# Mutating a minibinder against CmtR

A histidine on a β-strand is the most distinctive residue at this site, which otherwise mixes arginines, small polar side chains and hydrophobic ones. It belongs to CmtR, an HTH-type transcriptional regulator from Dermatophilus congolensis, here the target of a 63-residue minibinder.

Target sequence: MTSAPTASASPSTSHSEADTTAVLIFRSFADRTRLTIIRRLLLGEQRVVELVNHLGLAQSTVSAHIACMRQSCLLHIRHEGRSTYYSLAAPELTRSLLHAAESLIDSLGAITDPRAAEADA

Starting binder: DDYIDIFLGDAEYYYEKAEKEGKSSEESFERAADEAIAFAKSQSSENPDFDEAKRIFREKLSR

The two are predicted to dock like this:
Amino acid sequence: MTSAPTASASPSTSHSEADTTAVLIFRSFADRTRLTIIRRLLLGEQRVVELVNHLGLAQSTVSAHIACMRQSCLLHIRHEGRSTYYSLAAPELTRSLLHAAESLIDSLGAITDPRAAEADA
Amino acid sequence: DDYIDIFLGDAEYYYEKAEKEGKSSEESFERAADEAIAFAKSQSSENPDFDEAKRIFREKLSR
Repeated sequence: MTSAPTASASPSTSHSEADTTAVLIFRSFADRTRLTIIRRLLLGEQRVVELVNHLGLAQSTVSAHIACMRQSCLLHIRHEGRSTYYSLAAPELTRSLLHAAESLIDSLGAITDPRAAEADA
Repeated sequence: DDYIDIFLGDAEYYYEKAEKEGKSSEESFERAADEAIAFAKSQSSENPDFDEAKRIFREKLSR
């Protein structure tokens, strides 16, 4: 018995608008380019042209990743005159999440070093 | 309206690019709108009100 399914067949539905939202948030982080954009946005708000120039990406690539991150509510958008600025909705929490991920990577690296290679035979 | 926010950011990029290439304001607007619409269509089969998005962009440029 994996999950406690109900009529919807979604294993998390009865618990969890929070789990649904968490999945969207993690999906936004689960891409190398989106992580790079997120780290750039930790430095302050950016226009599309600034992300294009600083990251060396095509505009359509930047815009596609921004659209993905908006679905998880990670971005705040501010219009001023003719400019559109993107920023992180919760920069301190985002920084803490990335720090926790780095700590986990460090911990797993210390534990998993050559033992997985022995199992590979 | 999520598509309008993304449209405006993309249109701003292409508008500035066209201005730097020496295009008139009218040419820059039309190029920006065309490029932002093309991107929006590539992201979805939906058919949002691009005339409304263009009108908002023109108003934004007037401010």

Every structure and every verdict on binding here is computed, not measured. Each mutant is made from, and compared with, the baseline, meaning the best design so far. The first baseline is the starting binder, which the prediction cannot place on the target with confidence.

## The binder's third helix and the target's loop

With p.Lys60Val, the binder is predicted to bind more tightly than the baseline. The complex now has a well-defined arrangement, in which Val60, on the binder's third helix, rests against Arg82 in a target loop. There is no reliable view of the original lysine, but its positive charge would plausibly be unwelcome beside an arginine, whereas valine can sit against the hydrocarbon part of that side chain. This mutant becomes the baseline.

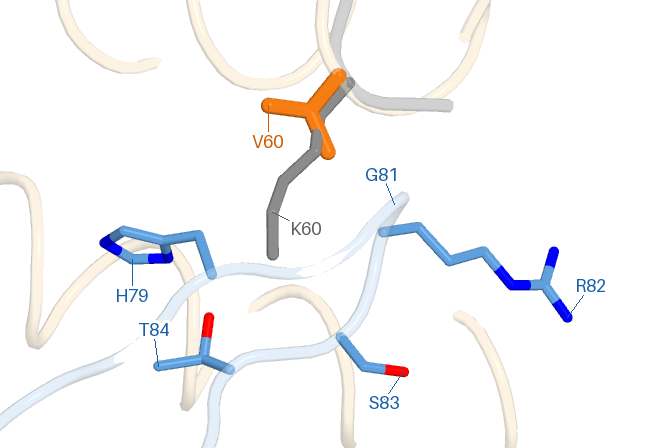
The p.Lys60Val site near target His79, Arg82 and Thr84, with the old side chain gray, the new one orange and target residues blue. These views use one predicted model apiece and draw its polar contacts as dashes; the text goes by what most predictions agree on, which may be fewer bonds.

## Along the binder's first helix

Predicted affinity for the p.Ile6Pro mutant stays about the same. Proline leans on target Arg70, as isoleucine does, while the binder's Asp2 trades its salt bridge with that arginine for a backbone hydrogen bond. Proline usually disrupts helices, but it may cost less this close to the start of one, where backbone amides often lack partners anyway. The baseline keeps Ile6.

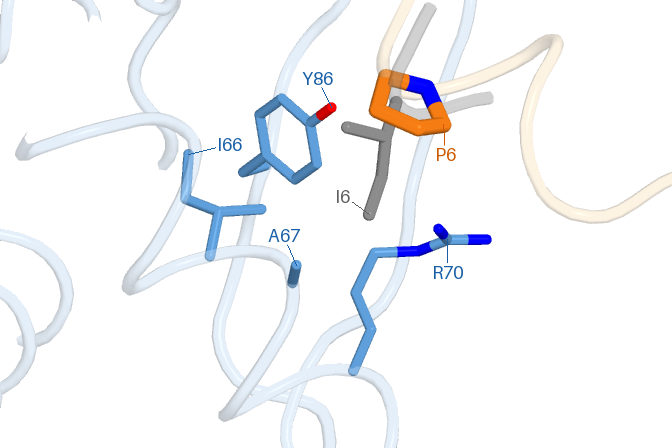
The p.Ile6Pro site beside target Ile66, Ala67, Arg70 and Tyr86.

The p.Gly9Leu mutation is a large predicted loss for binding. The binder's Gly9 only grazes target Val48, Thr84 and Tyr86, which might look like an invitation to fill a gap, yet with leucine there is no longer a trustworthy docking arrangement. The likely reading is that the helix passes too close to the target here to fit such a side chain. Gly9 stays.

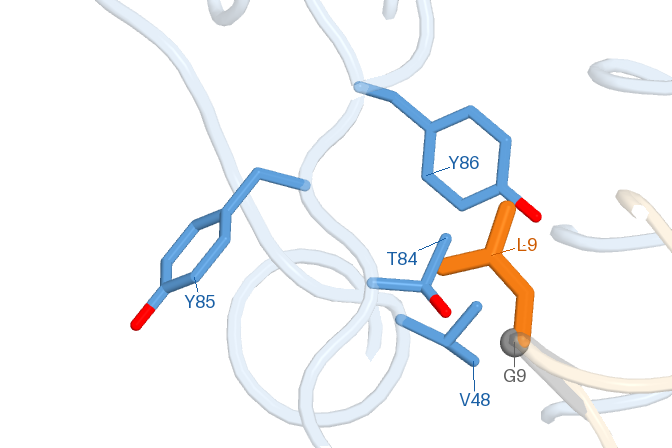
The p.Gly9Leu mutant laid onto the earlier design's pose, with target Val48, Thr84 and Tyr86.

With p.Asp10Glu, modelled binding is looser than the baseline's. The binder's Asp10 hydrogen-bonds to Gln59 and Ser63 on a target helix, while the glutamate version cannot be placed with confidence. The charge is identical, so reach is the probable issue: an extra methylene may carry the carboxylate past its partners, and it adds flexibility that must be given up on binding. Asp10 is retained.

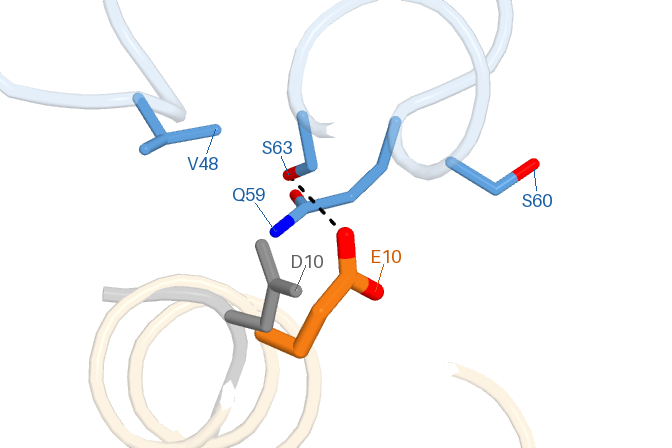
The p.Asp10Glu site with target Val48, Gln59, Ser60 and Ser63.

Predicted affinity for the p.Asp2Arg mutant is essentially unchanged. The binder's Asp2 forms a salt bridge with target Arg70, and the replacement puts a positive charge close to that same arginine while also packing against it. Such tolerance of a charge reversal suggests the bridge is worth little, perhaps because water competes for it at the helix end, or because the new packing compensates. The baseline keeps Asp2.

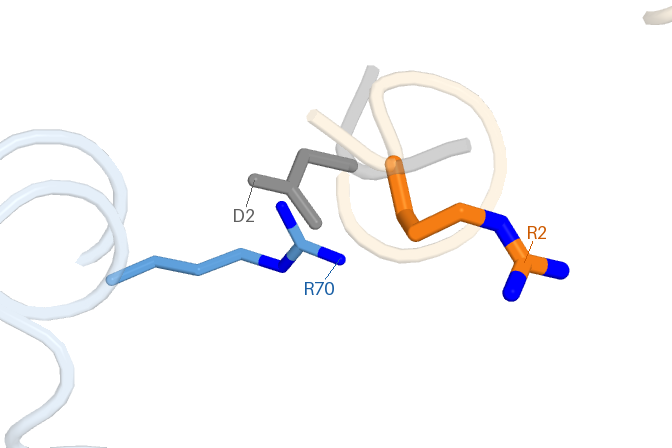
The p.Asp2Arg site next to target Arg70.

## The target's strands and the Arg70 edge

The p.Glu12Trp mutation is a severe loss for predicted binding. In the baseline, the binder's Glu12 forms a salt bridge with target Arg47, hydrogen-bonds to and packs against Ser83, and accepts a hydrogen bond from the backbone of Thr84. With tryptophan, the binder has no dependable position on the target. An indole cannot stand in for a carboxylate among these hydrogen-bond donors, which probably explains the result, though bulk may contribute. The mutation is dropped.

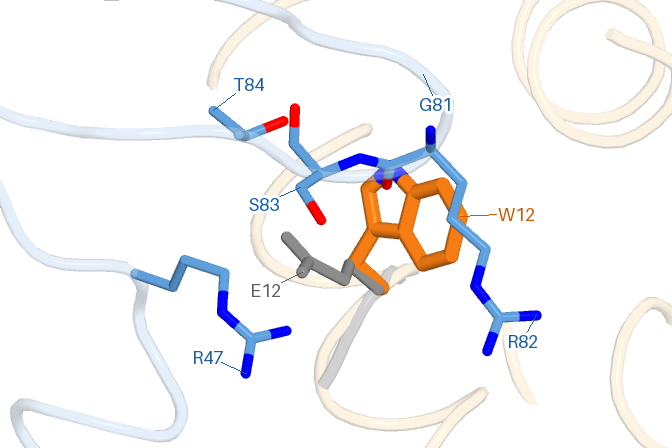
The p.Glu12Trp mutant laid onto the earlier design's pose, with target Arg47, Arg82, Ser83 and Thr84.

With p.Glu12Met, the binder is again expected to be far looser than the baseline. Methionine is unbranched and much nearer glutamate in size, but the docking is just as uncertain. That argues against bulk as the whole explanation and points to the missing polar bonds with target Arg47, Ser83 and Thr84. Glu12 remains in place.

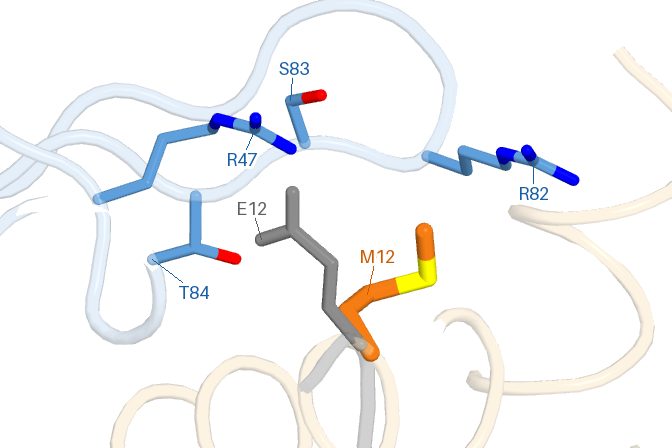
The p.Glu12Met mutant laid onto the earlier design's pose, with target Arg47, Ser83 and Thr84.

Predicted affinity for the p.Ile6Leu mutant goes up. Where the binder's isoleucine packs only on target Arg70, leucine reaches Ala67 as well. The two are isomers, but leucine branches farther from the backbone, which may let it cover more of the target helix. The gain comes even though the binder's Asp10 gives up its hydrogen bond to target Gln59. Leu6 joins Val60 in the new baseline.

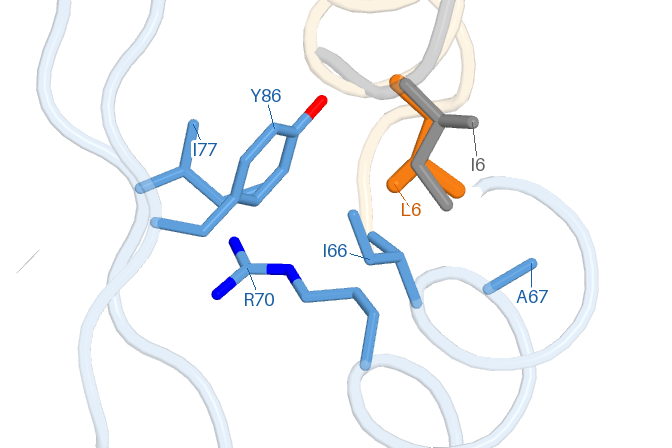
The p.Ile6Leu site among target Ile66, Ala67, Arg70 and Ile77.

The p.Leu6Val mutation is a large computed loss for binding. Leucine's contacts with target Ala67 and Arg70 give way to a complex that cannot be modelled with confidence. Valine may be too short to cover this patch, but size alone does not account for it, since the similarly small proline matches isoleucine here. The contacts leave that difference unexplained. Leu6 stays.

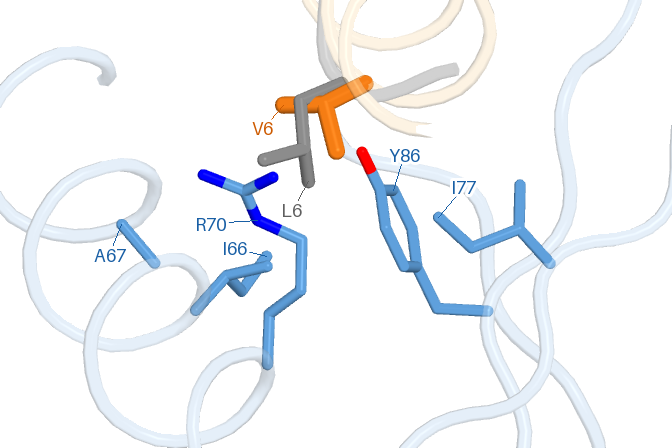
The p.Leu6Val site among target Ile66, Ala67, Arg70 and Ile77.

With p.Glu12Ala, binding is predicted to be much weaker than the baseline's. Alanine suits a helix and is too small to crowd anything, yet no reliable binding arrangement emerges. This is the cleanest sign that the binder's glutamate actively contributes, presumably through its bonds to target Arg47, Ser83 and the Thr84 backbone. The baseline is unchanged.

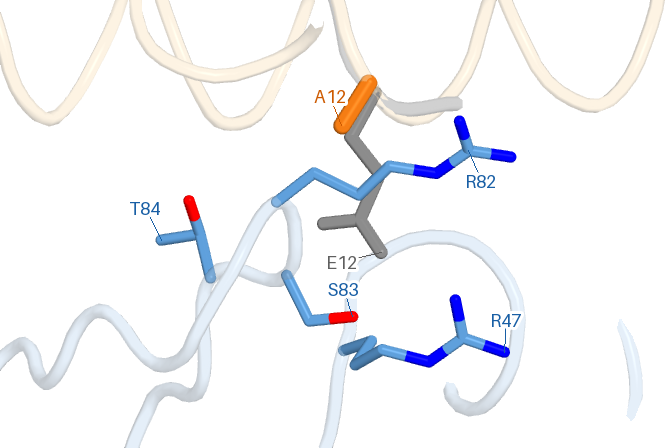
The p.Glu12Ala mutant laid onto the earlier design's pose, with target Arg47, Ser83 and Thr84.

## The binder's N-terminus and the face of its first helix

Predicted affinity for the p.Asp1Ser mutant holds roughly level. The binder's first residue lies just ahead of the helix, and neither aspartate nor serine keeps up any contact with the target. Removing this negative charge seems to matter little, as one would expect for a residue outside the interface. Asp1 is kept.

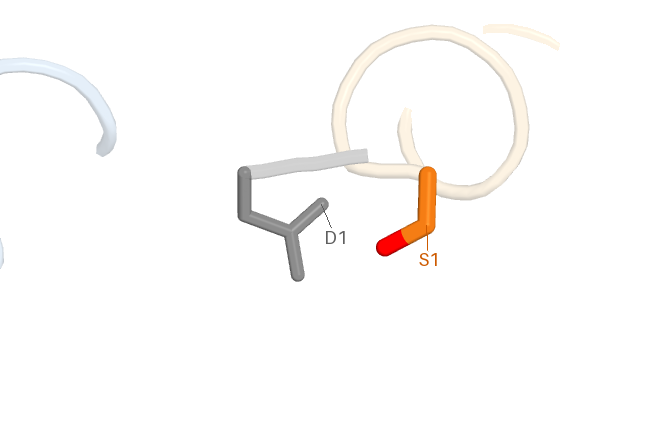
The p.Asp1Ser site, with the old binder laid onto the new pose and no target residue close enough to draw.

The p.Gly9Ile mutation is a heavy predicted loss for binding. Glycine's light touch on target Val48, Thr84 and Tyr86 is replaced by an uncertain docking, just as with leucine. Moving the branch point does not help, which supports the idea that there is too little room for a bulky side chain. Smaller replacements such as alanine are untested, and Gly9 stays.

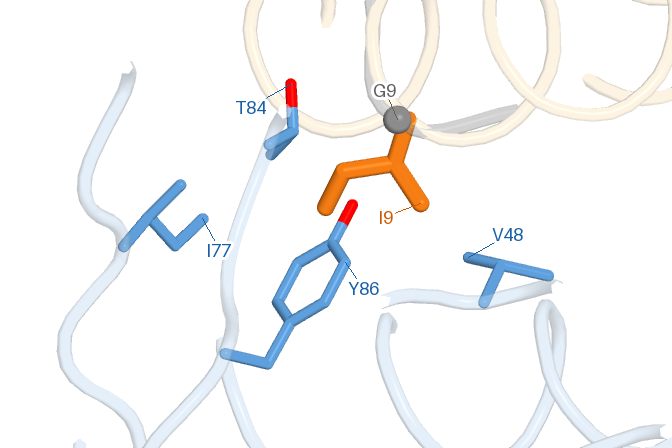
The p.Gly9Ile mutant laid onto the earlier design's pose, with target Val48, Ile77, Thr84 and Tyr86.

With p.Leu8Ile, the binder is modelled as far looser than the baseline. The binder's Leu8 lies against target His79, whereas the isoleucine version has no convincing placement. Hydrophobicity hardly changes, so shape is the likelier cause: branching next to the backbone may fit the histidine ring poorly, and it is somewhat less favorable in a helix. Leu8 is retained.

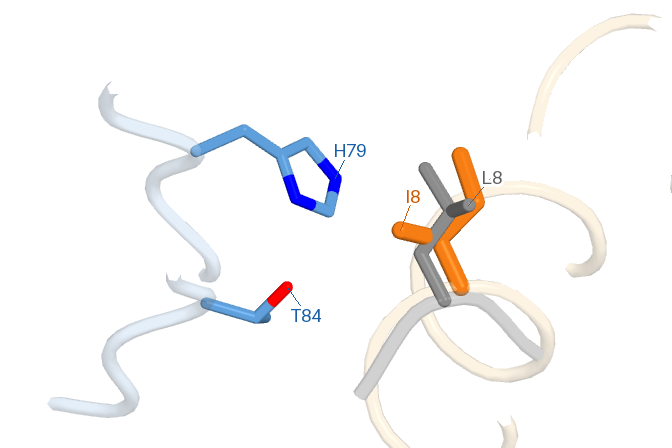
The p.Leu8Ile site with target His79 and Thr84.

Predicted affinity for the p.Tyr14Phe mutant rises sharply. The binder's tyrosine both packs on and hydrogen-bonds to target Gln59, while phenylalanine keeps only the packing. Elsewhere, the binder's Glu19 loses a salt bridge with target Arg82. Those losses do not explain a gain, though the ring might settle better without a hydroxyl to accommodate. Phe14 is carried forward with Leu6 and Val60 as the baseline.

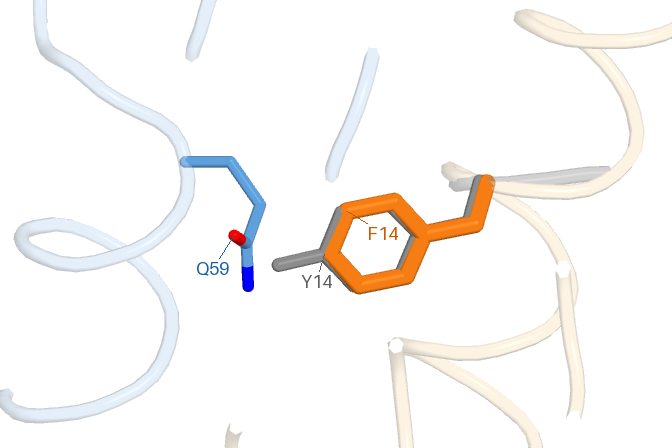
The p.Tyr14Phe site against target Gln59.

## Around the target's Arg47 and Arg82

The p.Glu12Gln mutation is a major loss for modelled binding. Glutamine has nearly the shape of glutamate and can still form hydrogen bonds, yet the binder cannot be docked reliably. The amide has no charge to pair with target Arg47, and it swaps an acceptor oxygen for a donor group near Ser83 and Thr84. Taken with tryptophan, methionine and alanine, this suggests that the carboxylate itself is what matters. Glu12 stays.

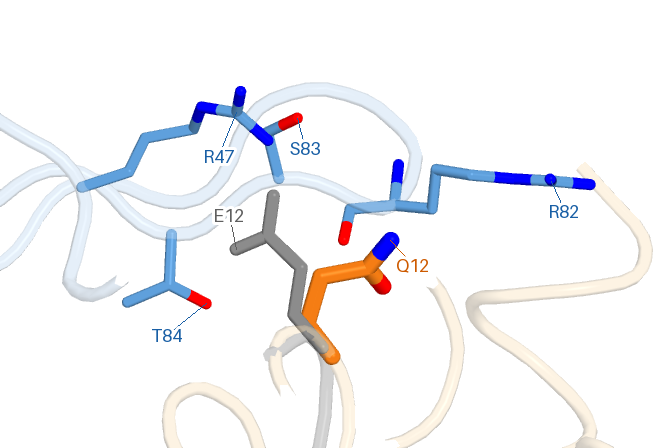
The p.Glu12Gln mutant laid onto the earlier design's pose, with target Arg47, Ser83 and Thr84.

With p.Leu61Glu, predicted binding is on par with the baseline. Leu61, on the binder's third helix, packs against target Arg82. Glutamate preserves that packing and adds a salt bridge and a backbone hydrogen bond to the same arginine. The new bonds may only repay the cost of pulling water away from charged groups, so a richer set of contacts need not mean a better design. The baseline keeps Leu61.

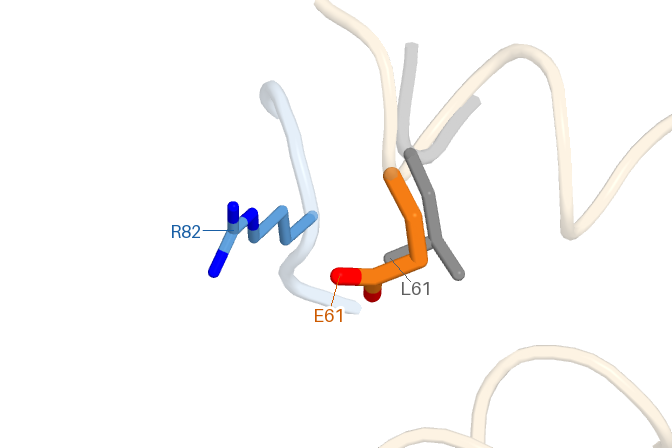
The p.Leu61Glu site beside target Arg82.

Predicted affinity for the p.Glu16Leu mutant drops steeply. The binder's Glu16 sits one helical turn beyond Glu12 and also forms a salt bridge with target Arg47. With leucine, the prediction no longer settles on a credible complex. Target Val49 is nearby, but any hydrophobic contact on offer apparently cannot replace the charge pairing. Glu16 is retained.

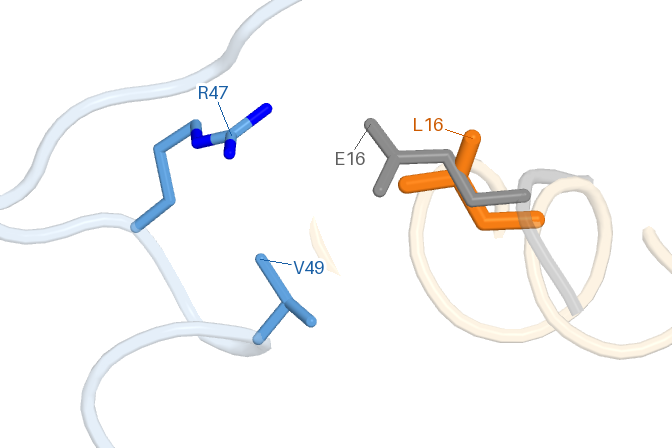
The p.Glu16Leu site with target Arg47 and Val49.

## What this surface asks of a binder

The best design combines p.Lys60Val, p.Ile6Leu and p.Tyr14Phe. It has a confidently modelled interface and is predicted to bind far better than the starting sequence.

Final binder: DDYIDLFLGDAEYFYEKAEKEGKSSEESFERAADEAIAFAKSQSSENPDFDEAKRIFREVLSR

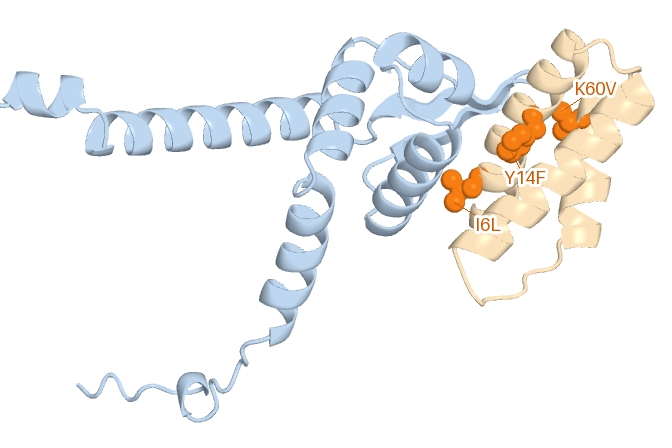
The whole final complex, with the target pale blue, the binder pale orange and the side chains that differ from the start as orange spheres.

The predictions favor a binder whose first helix carries most of the interface. They call for glutamates at binder positions 12 and 16, both facing target Arg47, with Glu12 also bonding to Ser83 and the Thr84 backbone. They prefer the short Asp10 beside target Ser63, and Gly9 where the helix passes Val48, Thr84 and Tyr86.

For packing, the favored binder residues are Leu6 against target Ala67, Leu8 against His79, Phe14 against Gln59 and Val60 against Arg82. In the final model, the binder's Asp5 also engages target Ile77 and His79, its Tyr13 lies on Val48, Val49, Val52 and Gln59, and its Phe39 covers Ser60, Ser63 and Ala64. No mutant tests how much those contribute. Binder positions 1, 2 and 61 tolerate the changes of charge tried there.

The predictions argue against bulk at binder position 9, neutral replacements for the glutamates facing Arg47, and lysine at position 60. They also warn against assuming that conservative swaps are safe: valine at 6, isoleucine at 8 and glutamate at 10 all lower predicted binding, so this surface appears to care about a side chain's length and branching as well as its chemical class.